Client: The target is an FHA domain-containing protein from Leptospira: MDSFDKLLKTKGSKTYRLQSLDGEGNCLDEFSFDSELAIGRAQGDYIVEDPSVSRIHCVITTTADTIKIEDLNSKNGVFVRITEPYQLKPGDQFRIGKKIFRIVEK

The starting minibinder is: GPKLDRNGSNGTLRDENGYRVLVAIEPYNPDTLELEVAFRLRDKNGELRWVKKTMYVPASFSDSEIAEAVIAFIREERAKNQ

Co-folded model of the target and the binder:
Amino acid sequence: MDSFDKLLKTKGSKTYRLQSLDGEGNCLDEFSFDSELAIGRAQGDYIVEDPSVSRIHCVITTTADTIKIEDLNSKNGVFVRITEPYQLKPGDQFRIGKKIFRIVEK
Amino acid sequence: GPKLDRNGSNGTLRDENGYRVLVAIEPYNPDTLELEVAFRLRDKNGELRWVKKTMYVPASFSDSEIAEAVIAFIREERAKNQ
């Protein structure tokens, strides 16, 4: 680990845990990370061995106040469970169960 | 010079600003490798964002040549966003 890596890891980031969940929302496993977490099928800090996950799929980046997830033009995308009313825009996609939908403007 | 830390189809290196770069390396055809390169760009608001782009290099490239090609590619991409 070079000095730049050390500086990034010590500068203002909290430690977080990524939990994998079963279908009932119970924690199956945990992976600790700080500052950033790359996720992919073959490349990244956390590997998801699943054909539906792209080789380099997404990155989670953290600050003291925020946690951001960025999809890296993955084949199947990233979906987030909403728990409050969410305002969509034309072109947005969402998933209900296994089905994916897109809202389009006429 | 830039150093590719490679394990099979997976590579990492540091860009010219010291940020981590992720590289997925796959055969494209007998003479060419396809690289998926995830790296950081600054957007119009000055915020760093991860992007992933595809580039191609000769299959004969060494790890050192791959690292140099990736850095040059990122430099070009950053120039496009100015």

Consultant: All structures and binding outcomes here are computed by a model, not measured.

Client: Would the R40K variant hurt the binder's predicted grip on the target?

Consultant: No, it is predicted to improve it. On the binder's fourth strand, lysine keeps the salt bridge that arginine makes with target E36, and binder W50 now packs against that glutamate and hydrogen-bonds to it. The slimmer cation may leave the tryptophan more room. This design becomes the parent sequence.

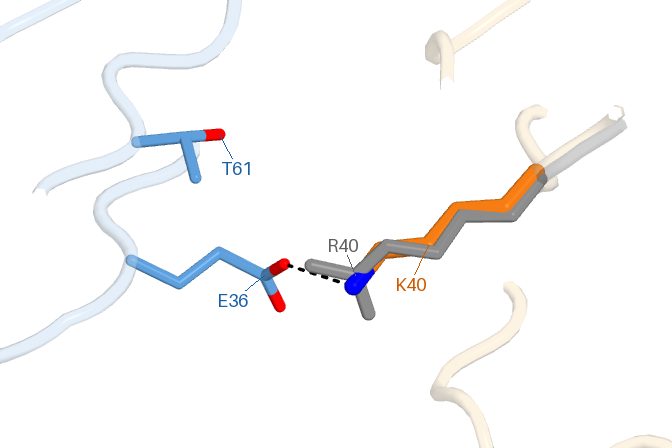
R40K beside target E36 and T61, with the old side chain gray, the new one orange and target residues blue. Dashes in these pictures mark polar contacts in a single prediction; the text goes by what most predictions agree on, which may be fewer bonds.

Client: Should I prioritize G11A/E26R/V51Y when choosing which binders to make?

Consultant: Yes, prioritize it; predicted binding rises. On strand two, A11 keeps glycine's backbone hydrogen bond to target Q43. On strand five, Y51 only grazes target L72, as valine does. On strand three, E26R trades a salt bridge with target R55 for a nearby like charge, normally a penalty. Elsewhere, binder R49 gains a salt bridge with target E70, and W50 loses its hydrogen bond to target E36. These contacts don't clearly explain the gain, and no single change can take credit. All three enter the parent sequence.

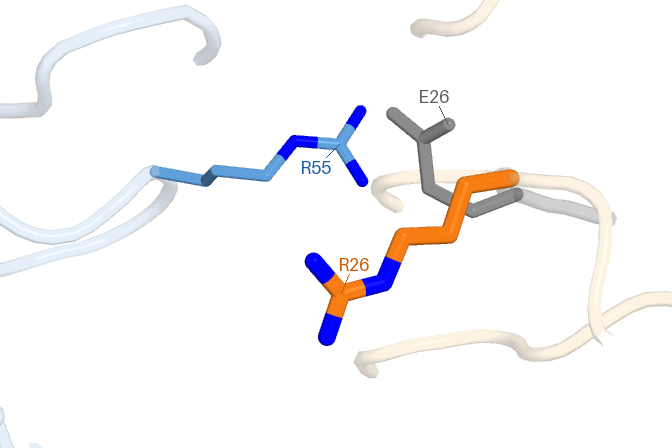
E26R beside target R55.

Client: What's the modelled binding outcome of E36R, at the binder's own E36?

Consultant: A large predicted reduction. This fourth-strand glutamate pairs with target R55 in the starting design, though in the parent it only brushes target R55 and I56. Arginine just skims I56, and other contacts shift: binder S9 and N10 hydrogen-bond to R55, L22 moves from target Q43 to I56, and A24 comes off I56. Another positive charge near R55 may unsettle this patch. The parent keeps E36.

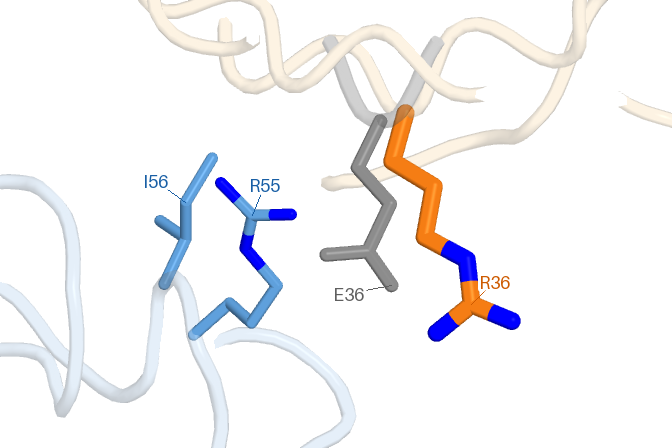
Binder E36R beside target R55 and I56.

Client: Would the A24S variant be expected to bind less well than the parent sequence?

Consultant: No, comparable binding is predicted. On strand three, serine rests against target I56 as alanine does and adds a hydrogen bond to target R55. Binder S9 also bonds to R55, and L22 reaches I56. The new polar contacts may only repay the cost of shedding water. The parent keeps alanine.

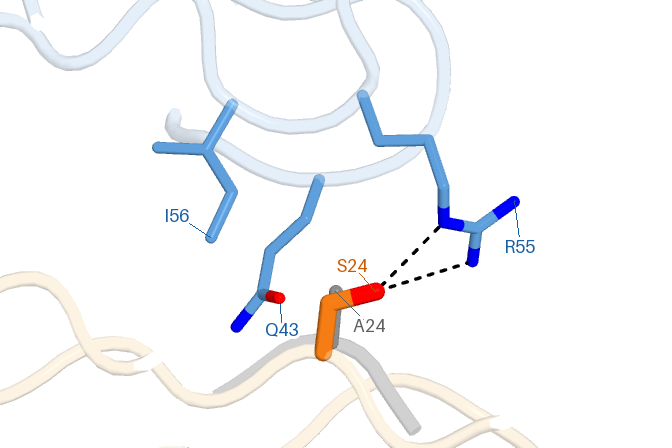
A24S with target Q43, R55 and I56.

Client: True or false: N10V is predicted to make this a weaker binder of the target.

Consultant: False, it is predicted to become much stronger. On strand two, asparagine hydrogen-bonds to the backbone of target A42 and lies against Q43. Valine gives up that bond and packs against both residues. Binder A24 also settles against target R55, while R49 loses its salt bridge with target E70. A compact, nonpolar, beta-branched side chain probably suits both the binder's strand and this target loop. V10 joins the parent sequence.

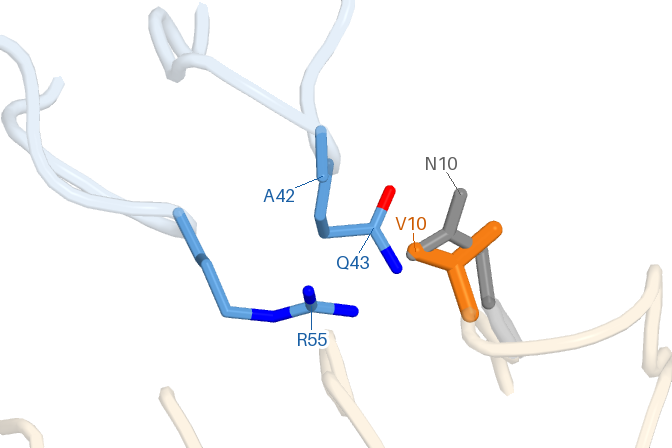
N10V with target A42, Q43 and R55.

Client: Would L22Y/E36Q/K52T hurt the binder's modelled grip?

Consultant: Yes, it would sharply weaken predicted binding. In the parent, L22 on strand three leans on target Q43, and binder E36 makes only glancing contact. K52 on strand five lies along target I56 and L72 and hydrogen-bonds to their backbones. The variant cannot be placed reliably, so its contacts are unknown. Threonine seems too short to do lysine's job, but the blame can't be divided among the changes. None is kept.

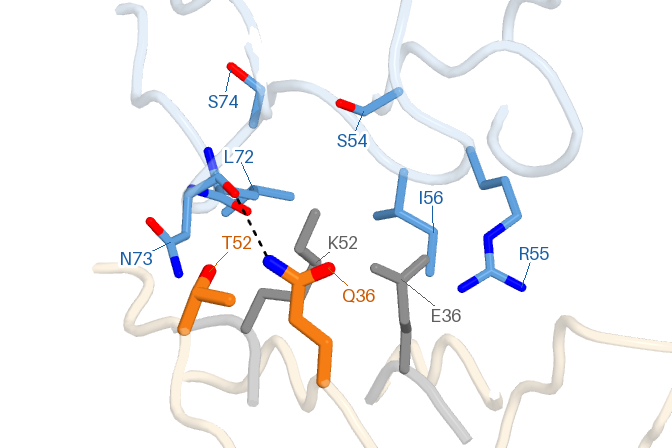
K52T and E36Q with target S54, R55, I56, L72, N73 and S74.

Client: Should I prioritize S9H?

Consultant: No, deprioritize it; modelled binding falls steeply. S9 sits in a binder loop without any consistent target contact. Histidine just reaches target A42, and binder R49 regains its salt bridge with target E70. Neither explains the loss, though the loop may need a small residue. Serine stays.

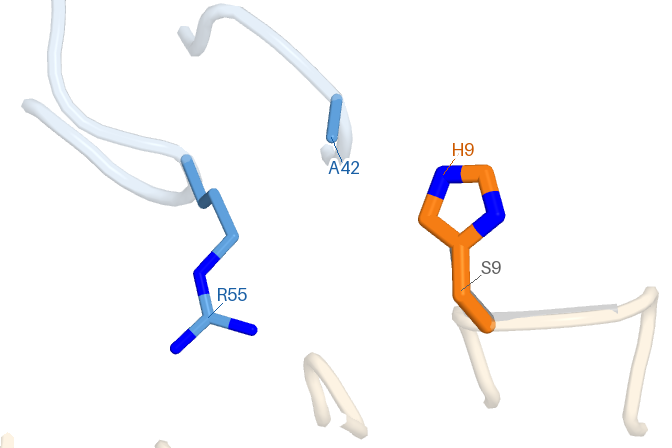
S9H near target A42 and R55.

Client: What's the predicted binding outcome of V10H?

Consultant: A large reduction in computed binding. Histidine lies against target A42 and Q43, just as valine does, so touching the same residues is not enough. Its larger, more polar ring may fit the loop less snugly or support the binder's strand less well. The parent keeps valine.

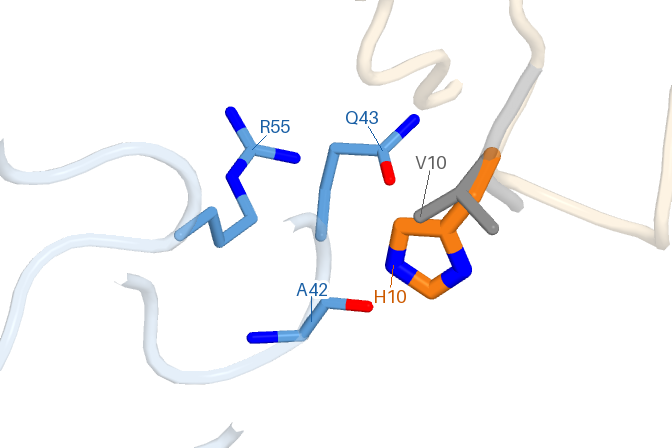
V10H with target A42, Q43 and R55.

Client: Would R20L be expected to bind less well than the parent sequence?

Consultant: Yes, much weaker binding is predicted. From strand three, R20 forms salt bridges with target E36 and D45. Leucine, shorter and uncharged, finds no lasting contact. Binder R49 pairs with target E70 again, but that apparently cannot make up for losing arginine's hold on the acidic patch. R20 stays.

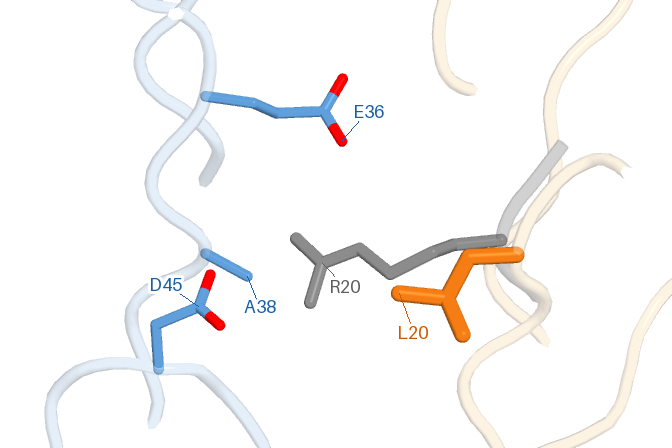
R20L with target E36, A38 and D45.

Client: True or false: L22A/Y51W/K52L is expected to make this a weaker binder.

Consultant: True, it is predicted to become far weaker, and no dependable bound arrangement emerges. Alanine trims the side chain that meets target Q43, and tryptophan enlarges one that hardly reaches target L72. Leucine at 52 is greasy but lacks lysine's amino group for bonding to the backbones of target I56 and L72. Both designs that replace K52 also replace L22, so either position could be responsible. The parent is unchanged.

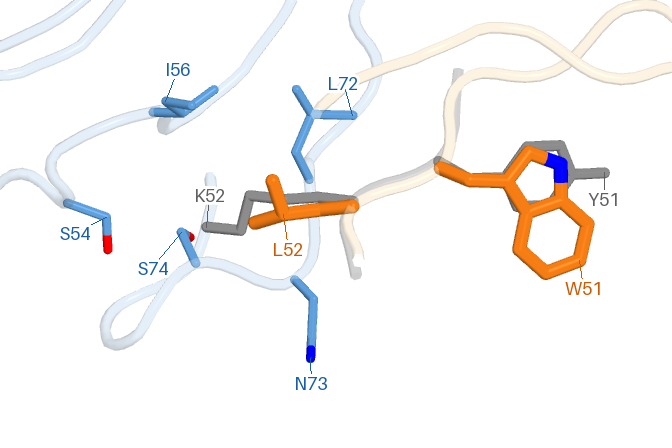
K52L and Y51W with target S54, I56, L72, N73 and S74.

Client: Would R20P hurt the binder's predicted grip?

Consultant: Yes, it is expected to weaken binding severely, and the modelled complex is too uncertain to read contacts from. Proline cannot replace arginine's salt bridges with target E36 and D45. It also lacks a backbone NH and may distort the strand, though the leucine result suggests that losing arginine is costly enough. The change is dropped.

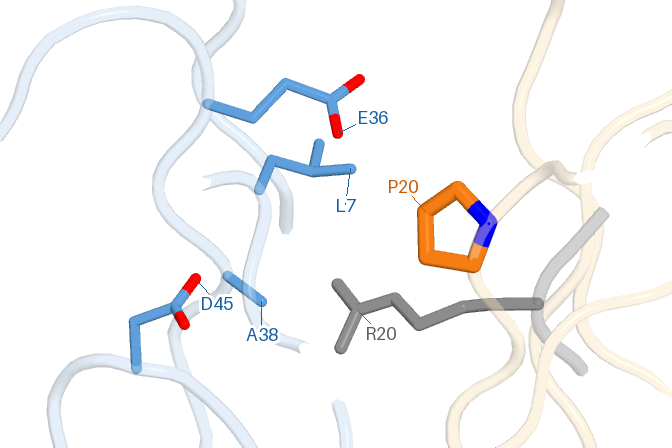
R20P with target L7, E36, A38 and D45.

Client: Should I prioritize V10S?

Consultant: No, deprioritize it; predicted binding falls, though less than with histidine. Serine still meets target Q43 but loses valine's packing against A42. Asparagine, histidine and serine all trail valine, which suggests that this position wants nonpolar bulk of modest size. V10 remains.

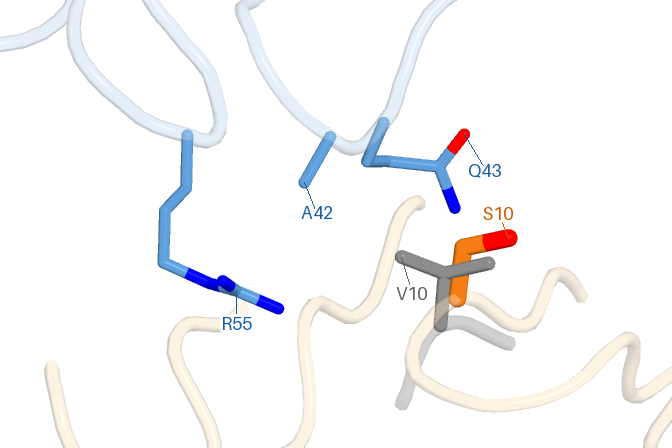
V10S with target A42, Q43 and R55.

Client: What's the computed binding outcome of S9F?

Consultant: A steep predicted reduction. Where the loop serine has no regular partner, phenylalanine presses on target G44, and binder L22 picks up target I56. However, V10 comes away from target A42, and A11 loses its backbone hydrogen bond to target Q43. The ring seems to gain its contact at the expense of the adjoining strand. As with histidine, bulk looks unwelcome here, and the parent keeps S9.

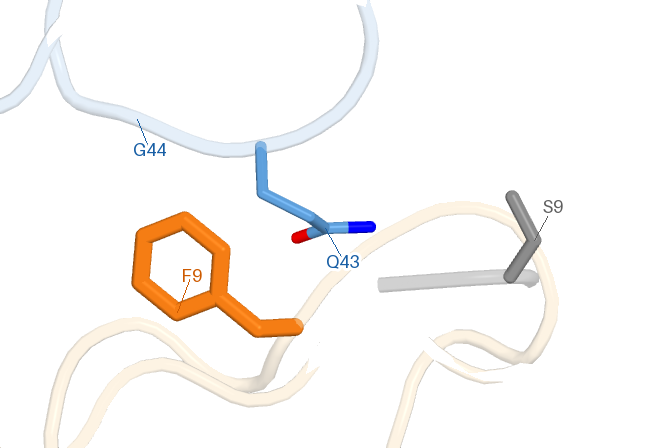
S9F with target Q43 and G44, the old binder laid onto the new pose.

Client: Would R20K/V23L/E36R be expected to bind less well than the parent sequence?

Consultant: Yes, far weaker binding is predicted. K20 keeps the salt bridge with target D45 but loses target E36, perhaps because its tip spans less than arginine's. On strand three, L23 preserves valine's backbone hydrogen bond to target Q43, and binder I25 gains one to target R55. Binder R36 grazes target I56 and loses glutamate's light touch on R55. E36R alone is already harmful in an earlier parent, so the fall can't be pinned on lysine. None of these is kept.

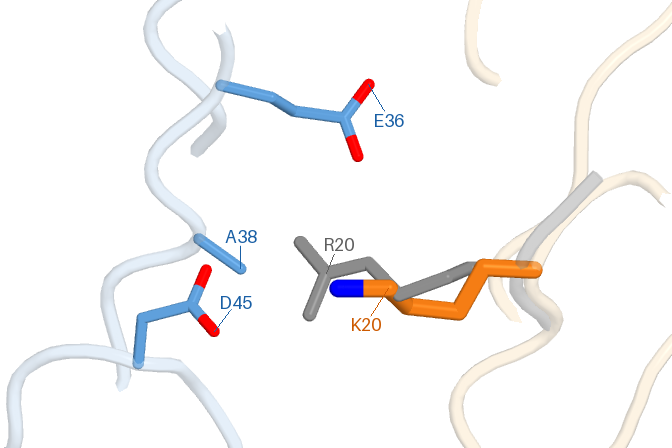
R20K with target E36, A38 and D45.

Client: True or false: R26Q is expected to make this a weaker binder.

Consultant: False; its predicted binding barely shifts. In the parent, R26 makes only faint contact with target R55. Glutamine removes the like charge and hydrogen-bonds to R55, which sounds helpful but brings no clear gain. The position may be too peripheral to matter much. R26 stays.

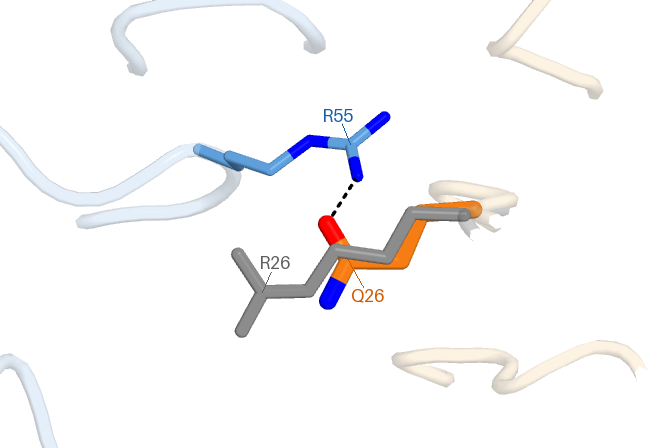
R26Q beside target R55.

Client: Would V23E/R49H/W50I hurt the binder's predicted grip?

Consultant: Yes, it would greatly weaken modelled binding, leaving no trustworthy picture of the complex. In the parent, V23 bonds to target Q43 through its backbone, and R49 on strand five only skirts target E70. Its neighbor W50 spreads across target E36, V59, E70 and L72, with a backbone hydrogen bond to E70. Isoleucine is unlikely to cover that surface, making W50I a natural suspect, but glutamate at 23 could also disturb its strand, and no change is isolated. The parent stands.

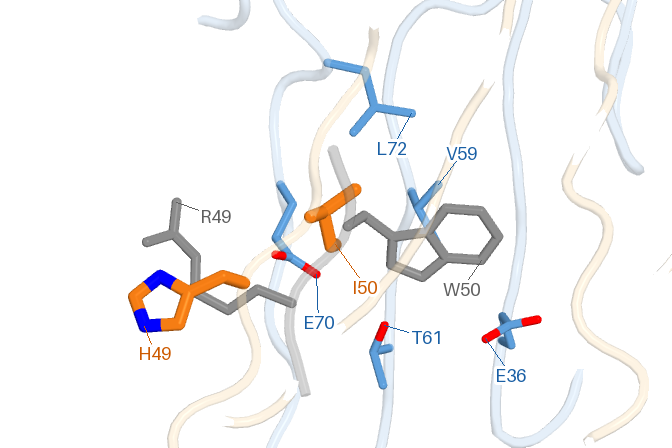
W50I and R49H with target E36, V59, T61, E70 and L72, the variant laid onto the earlier design's pose.

Client: Which design comes out best overall?

Consultant: The one carrying N10V/G11A/E26R/R40K/V51Y. It is predicted to bind far better than the start, with a confidently modelled interface. Its sequence is: GPKLDRNGSVATLRDENGYRVLVAIRPYNPDTLELEVAFKLRDKNGELRWYKKTMYVPASFSDSEIAEAVIAFIREERAKNQ

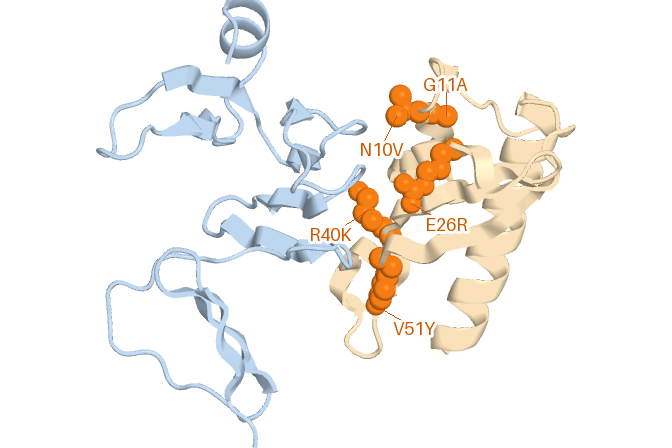
The whole final complex, with the target pale blue, the binder pale orange and side chains that differ from the start as orange spheres.

Client: So what does this target want from a binder?

Consultant: The predictions favor a sheet that grips the target's A42 and Q43 loop. That means a compact nonpolar residue at binder position 10, where valine gives the clearest single gain, with backbone hydrogen bonds from positions 11 and 23 to target Q43. They also favor positive charge facing the acidic patch: arginine at 20 for target E36 and D45, and lysine at 40 for target E36.

Small binder residues at 24 and 38 sit against target I56. Binder L22, the broad aromatic W50 and the long, backbone-bonding K52 look worth keeping, though they are only ever changed alongside other residues.

The predictions disfavor rings at binder position 9, polar residues at 10, leucine or proline at 20, and arginine at 36. Extra hydrogen bonds to target R55 from positions 24 or 26 are tolerated but bring no clear gain in computed binding.